# Substitutions in a minibinder against an Enterococcus XRE family transcriptional regulator

Target, an XRE family transcriptional regulator from Enterococcus (possibly one domain of it): MFNLLFTKKLRSKRSLEVREESKCKMVFDREKMLAHANEVLMSSLKGTELAKIMNMNVNQFYDYRNGSKKIEKARLETLIKFEKAYVYMLDKQKRTID

Starting minibinder, 86 residues: SDEEVVKEAKRILKKFKKAKNPDAKEVAKGLRRLVRYARGLAKNPSSEKAFYAVIDIALELIKILAKKDPVKAFDFYVELVFIDNQ

Predicted structure:
Amino acid sequence: MFNLLFTKKLRSKRSLEVREESKCKMVFDREKMLAHANEVLMSSLKGTELAKIMNMNVNQFYDYRNGSKKIEKARLETLIKFEKAYVYMLDKQKRTID
Amino acid sequence: SDEEVVKEAKRILKKFKKAKNPDAKEVAKGLRRLVRYARGLAKNPSSEKAFYAVIDIALELIKILAKKDPVKAFDFYVELVFIDNQ
Repeated sequence: MFNLLFTKKLRSKRSLEVREESKCKMVFDREKMLAHANEVLMSSLKGTELAKIMNMNVNQFYDYRNGSKKIEKARLETLIKFEKAYVYMLDKQKRTID
Repeated sequence: SDEEVVKEAKRILKKFKKAKNPDAKEVAKGLRRLVRYARGLAKNPSSEKAFYAVIDIALELIKILAKKDPVKAFDFYVELVFIDNQ
């Protein structure tokens, strides 16, 4: 889960090519975060439940879910909130199946 | 010193790696200490080697926490990313 988002960026092929400093920096993978955020938005989980986990205003969450706000334009801070919701969603799914 | 900080970080990780079923609250307390170490080391450019040693150790402890409380483990991971990019 976390490894796909961060460790790949830290140890990427680009890091090996040129600069040792690049290999040491942790980064967020925006494309992966956008994919995860869309999975959260398309999920059947209640918006009130997700907004609470995310510490996000419920109206703001529903604006993303209904398309009034474009997730692909969201700031990094917002995408981090969605990534937290994604982690919550996967954990809840795992607990339901196990 | 940097060396003492890295040594203590290793001791914390070893304690929790040896435990069969570590308590999530205790792991989180250990991880909070490692985050504080990382913040302190980040202030001094000459401490870069120790900083990334502590980061690597903290990431291992995050994996242990994630087995029991993945949402809290994610919050710690976000803290480390921001420390690394300051």

The site combines a helical face of the target, including F2, L5, I80, E83, K84 and V87, with loop residues F6 and C24 to F28. The binder meets it with helices 3 and 4. Nothing here is measured: all structures and effects on binding are model predictions.

Each design makes one substitution in the template, the best design so far, which is initially the starting sequence. Substituted positions always belong to the binder.

## Helix 3 beside the target loop

Following A to S at position 53, the binder is predicted to bind about as strongly as before. Neither side chain makes steady contact with the target, so the added hydroxyl has no evident partner. Elsewhere, binder Y77 gains contact with target F2, while binder A66 loses F2 and binder D84 loses target K25. The template keeps A53.

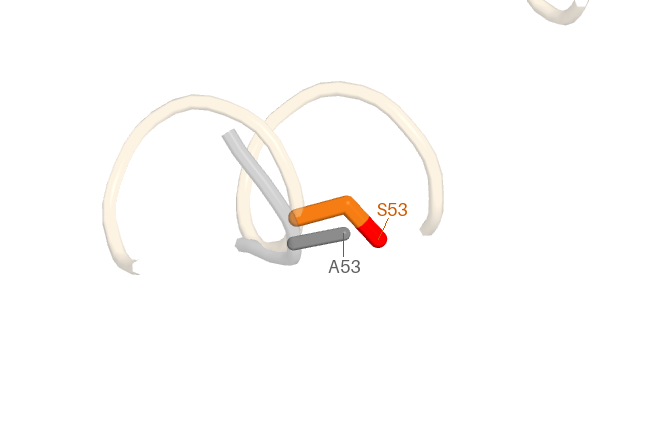
A to S at position 53, with no target residue near enough to draw; close-ups show the old side chain in gray, the new one in orange and target residues in blue. Dashes in these pictures mark polar contacts in a single prediction; only those that persist from model to model count as bonds in the text.

The variant with I to L at position 55 brings no predicted gain or loss. Leucine rests against target M26 as isoleucine does, although binder A66 again loses target F2. The flexible methionine appears to accept either aliphatic shape. I55 stays.

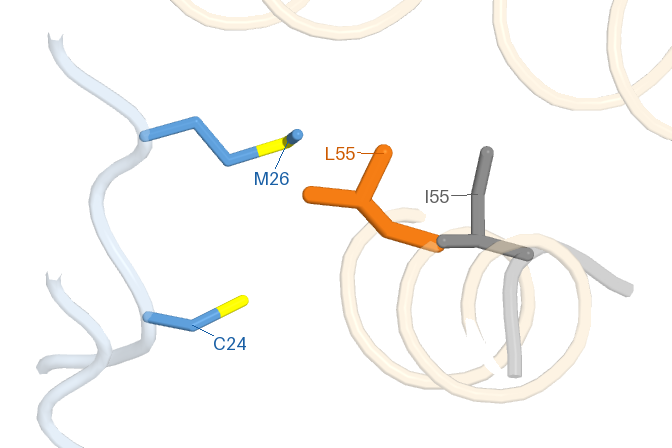
I to L at position 55, with target C24 and M26.

## Helix 4 on the helical face

For F to K at position 74 against the template, the predicted advantage lies with the template by a wide margin. Binder F74 sits among target F2, L5, I80, E83, K84 and V87. With lysine, the model finds no reliable placement for the binder. A charged, flexible chain is probably a poor replacement for a ring enclosed largely by hydrocarbon, even with E83 nearby.

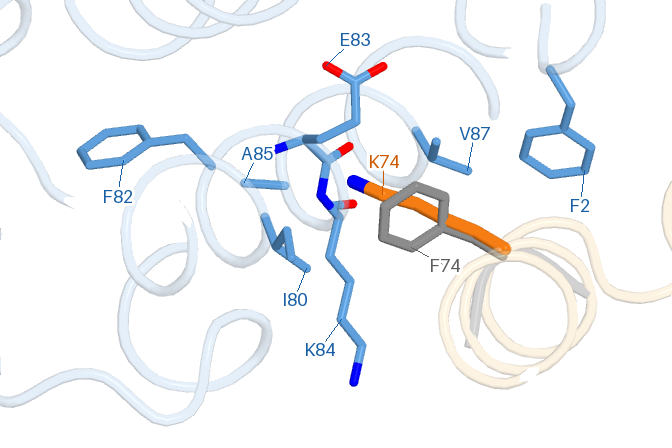
F to K at position 74, overlaid on the earlier design's pose, with target F2, I80, F82, E83, K84, A85 and V87.

The computed effect of F to H at position 74 is strongly unfavorable. Again the binding pose is uncertain, so no new contacts can be assigned. Histidine is aromatic but smaller and more polar, which suggests that a flat ring alone does not satisfy this pocket. F74 is retained.

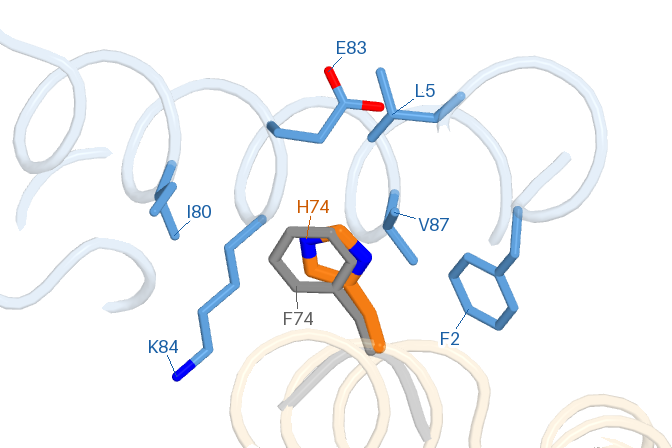
F to H at position 74, overlaid on the earlier design's pose, with target F2, L5, I80, E83, K84 and V87.

## Contacts along the target loop

Versus the template, the design with V in place of F at position 82 is predicted to be the weaker binder. Binder F82 lies against target F28 and I80, where the loop meets the helical face, whereas valine has no steady contact. The shorter side chain probably cannot reach this hydrophobic patch, and it is not adopted.

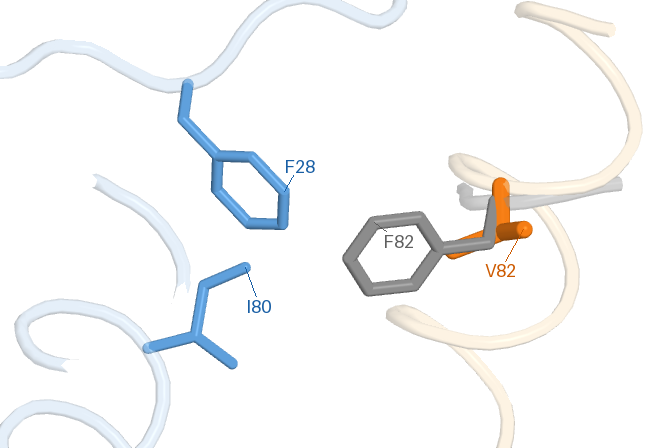
F to V at position 82, with target F28 and I80.

With Y to A at position 52, modelled binding holds roughly steady. Binder Y52, on helix 3, touches target C24 and hydrogen-bonds to its backbone, and alanine gives up both interactions. They apparently contribute little, perhaps because water can satisfy the loop backbone equally well. The template is unchanged.

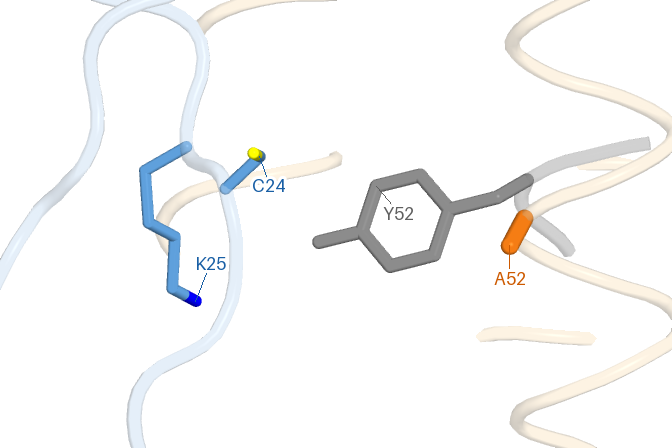
Y to A at position 52, with target C24 and K25.

Following D to Q at position 84, the binder is predicted to bind more strongly. Near the end of helix 4, both residues contact target K25 and M26 and hydrogen-bond to the M26 backbone. The variant loses a backbone hydrogen bond between position 84 and K25, and another bond from binder N85 to the M26 backbone, so the contacts do not explain the gain. A neutral amide may be easier to bury against the loop than a carboxylate. This design becomes the template.

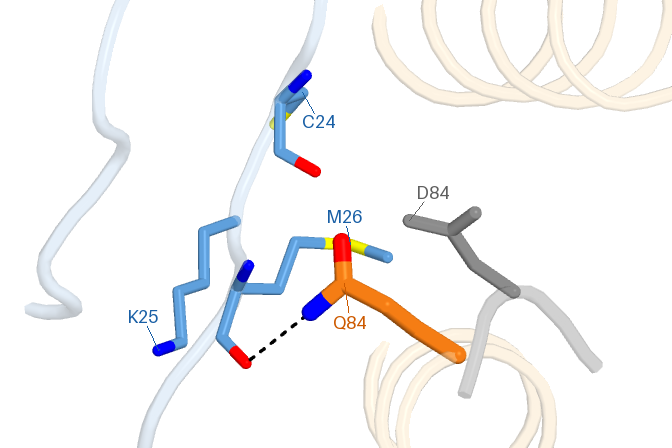
D to Q at position 84, with target C24, K25 and M26.

## Aromatic residues of helix 4 and the interface periphery

The variant with F to Y at position 74 is dropped, as it is predicted to bind less well. Tyrosine keeps target E83, K84 and V87 but loses F2 and I80, and the pose shifts. On helix 3, binder L59 and I62 lose target F6 and F2, respectively, and Y52 moves from target C24 to K25. A new salt bridge from binder D56 to target K25 and added contact between binder D75 and target K84 do not compensate. As with lysine and histidine, a polar group seems to suit this pocket poorly.

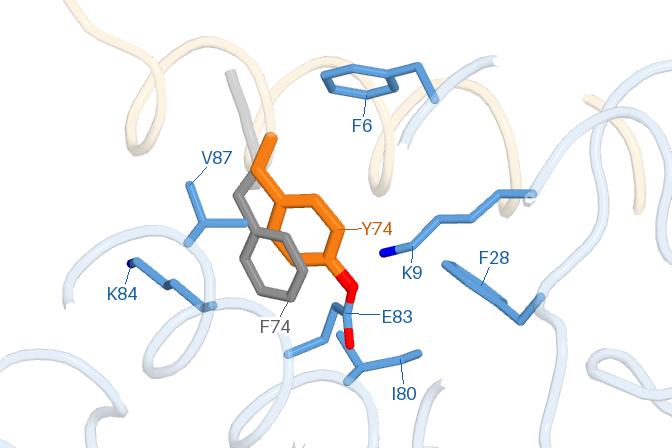
F to Y at position 74, with target F6, K9, F28, I80, E83, K84 and V87.

Comparing Y to F at position 77 with the template, the template has a large predicted advantage. Phenylalanine keeps tyrosine's contacts with target F6 and M26 and adds F28. Elsewhere, binder Y52 loses target C24, and the backbone hydrogen bond between binder K68 and target R95 disappears. These changes hardly account for so large a decline. The hydroxyl appears to matter, although it has no identified hydrogen-bond partner in this template, and Y77 stays.

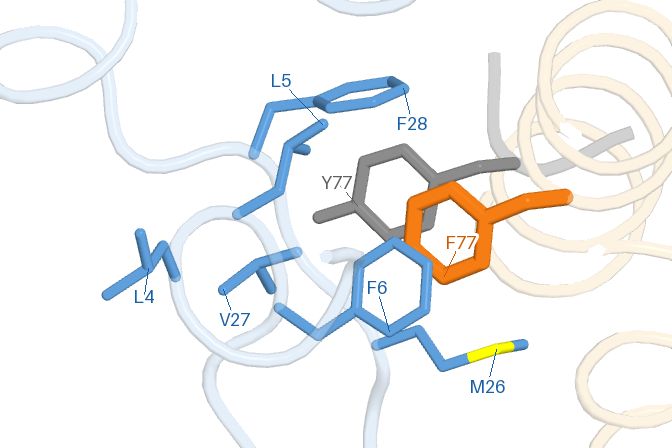
Y to F at position 77, with target L4, L5, F6, M26, V27 and F28.

The computed effect of K to E at position 49 is essentially null. This helix 3 position makes no steady target contact with either charge, which probably explains why the reversal is tolerated. Binder P70 loses target M1 without evident cost. The substitution is not carried forward.

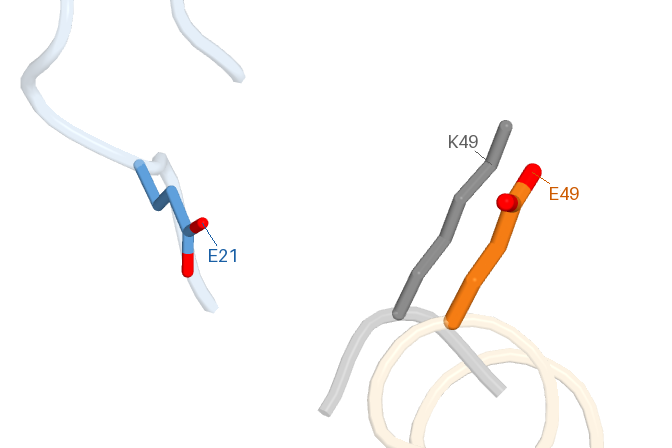
K to E at position 49, with target E21.

## The pocket and rim around target F2

Relative to the template, the design with F to L at position 74 is expected to be the weaker binder. Leucine still touches target F2, E83 and K84 but not I80 or V87, while binder Y52 gains target K25. Leucine is nonpolar, so hydrophobicity alone seems insufficient. Together, the variants at position 74 suggest that the pocket needs both the breadth and the nonpolar character of phenylalanine.

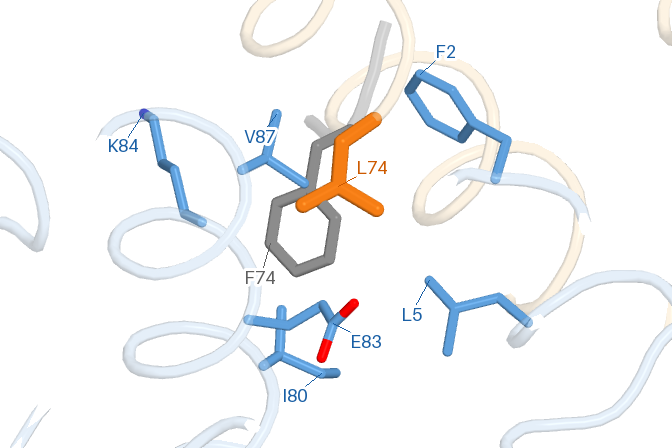
F to L at position 74, with target F2, L5, I80, E83, K84 and V87.

With P to Y at position 70, modelled binding drops sharply. In the template, binder P70 lies at the start of helix 4 against target M1, V87 and D91. The variant cannot be placed on the target with confidence. Tyrosine may be too bulky here, or proline may be needed to shape the start of the helix, and this design cannot separate the two. P70 remains.

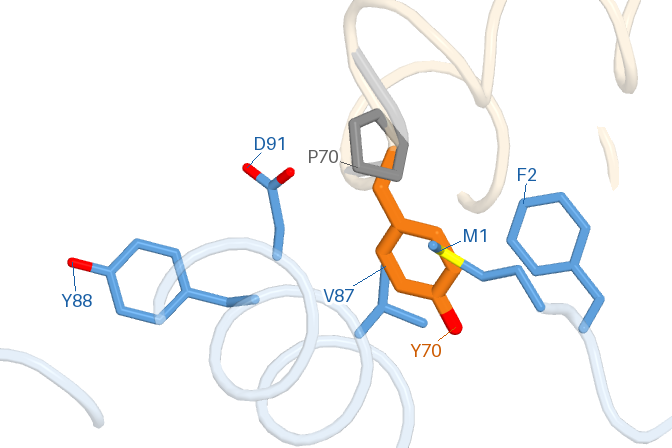
P to Y at position 70, overlaid on the earlier design's pose, with target M1, F2, V87, Y88 and D91.

Following K to I at position 68, predicted binding is about as strong as before. At the end of helix 3, binder K68 makes a backbone hydrogen bond to target R95, which isoleucine only grazes. Binder L59 also loses target F6. Neither interaction appears essential, and the template keeps its lysine.

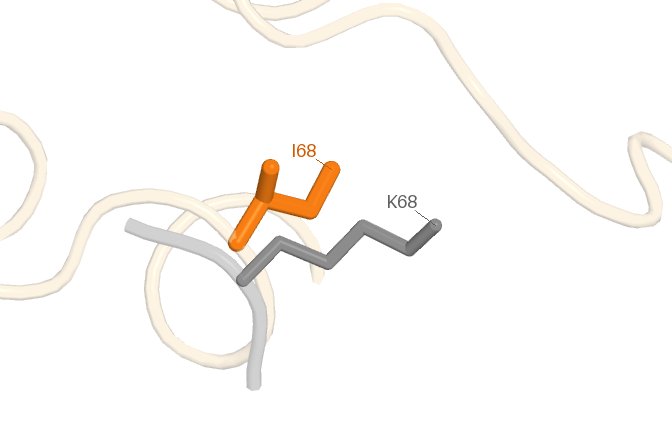
K to I at position 68, with no target residue near enough to draw.

The variant with A to V at position 73 is dropped, with much weaker predicted binding. Both residues touch target F2 from helix 4. The losses occur elsewhere, between binder Y52 and target C24 and between binder K68 and target R95, but the substitutions at 52 and 68 suggest these are dispensable. More plausibly, branched valine crowds a close approach to F2 or fits the helix less well than alanine.

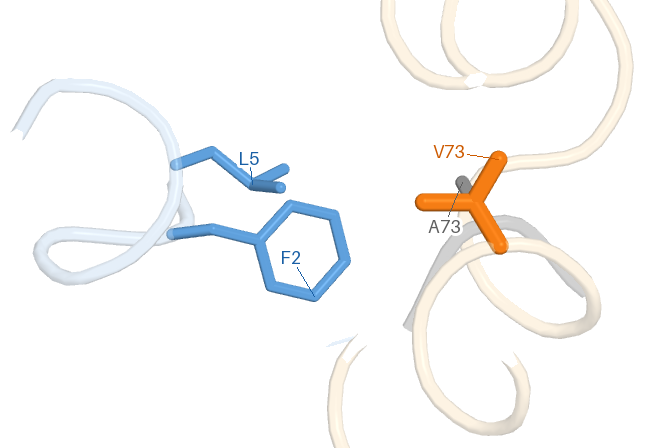
A to V at position 73, with target F2 and L5.

## The loop from target K23 to F28

For V to Y at position 81 against the template, the predicted advantage goes to the variant. Valine, on helix 4, touches target M26 and F28; tyrosine keeps these and extends to V27 and L76. The larger ring probably covers hydrophobic surface that valine leaves open. Contacts with target K25 also rearrange: binder Y52 moves to it from C24, I55 joins it and D56 forms a salt bridge with it, while Q84 no longer rests against it. This design, carrying Q84 and Y81, becomes the template.

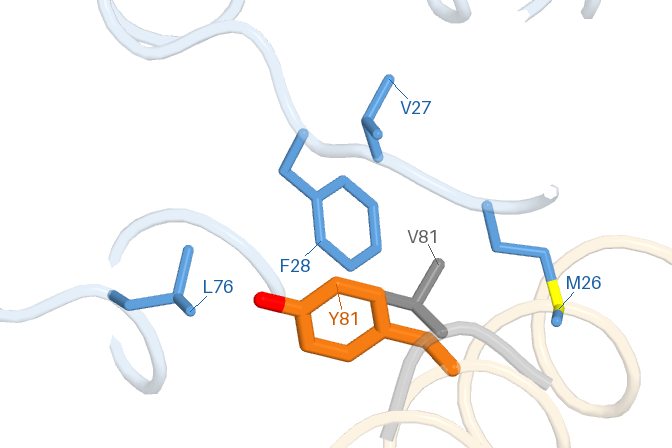
V to Y at position 81, with target M26, V27, F28 and L76.

The computed effect of Y to S at position 52 is close to null. Binder Y52 now lies against target K23 and K25, whereas serine only brushes K25. Binder I62 and A73 also lose contact with target F2. As with alanine earlier, removing this ring costs little, consistent with a peripheral role. Y52 is retained.

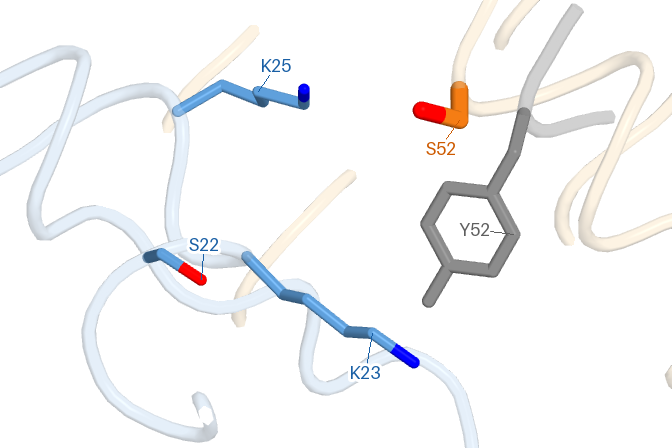
Y to S at position 52, with target S22, K23 and K25.

## What the target favors

The best design overall combines D to Q at position 84 with V to Y at position 81. It has a confidently modelled interface and is predicted to bind far better than the starting design.

Final sequence: SDEEVVKEAKRILKKFKKAKNPDAKEVAKGLRRLVRYARGLAKNPSSEKAFYAVIDIALELIKILAKKDPVKAFDFYVELYFIQNQ

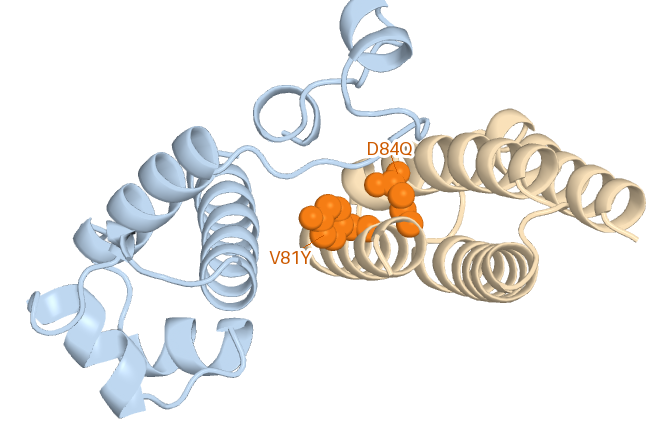
The final complex, with the target in pale blue, the binder in pale orange and the side chains that differ from the start as orange spheres.

The predictions favor an interface carried by helix 4. Binder position 74 calls for phenylalanine in the pocket around target F2, I80, E83, K84 and V87; charged, more polar and smaller aliphatic replacements all fare worse. Nearby, the model prefers compact P70 and A73 to the bulkier residues tried.

Along the loop, the predictions favor large aromatic side chains: Y81 against target M26, V27, F28 and L76, and F82 against target I80. Position 77 does best keeping its tyrosine, which in the final model hydrogen-bonds to the backbone of target V27, a possible reason for the hydroxyl's value. At position 84, neutral glutamine is preferred to aspartate and bonds to the backbone of target K25 and M26.

Helix 3 is more permissive, with positions 49, 52, 53, 55 and 68 tolerating the substitutions tried but gaining nothing from them. The changes to avoid, by these predictions, are altering F74, adding bulk at 70 or 73, removing the Y77 hydroxyl and shortening the side chain at 82.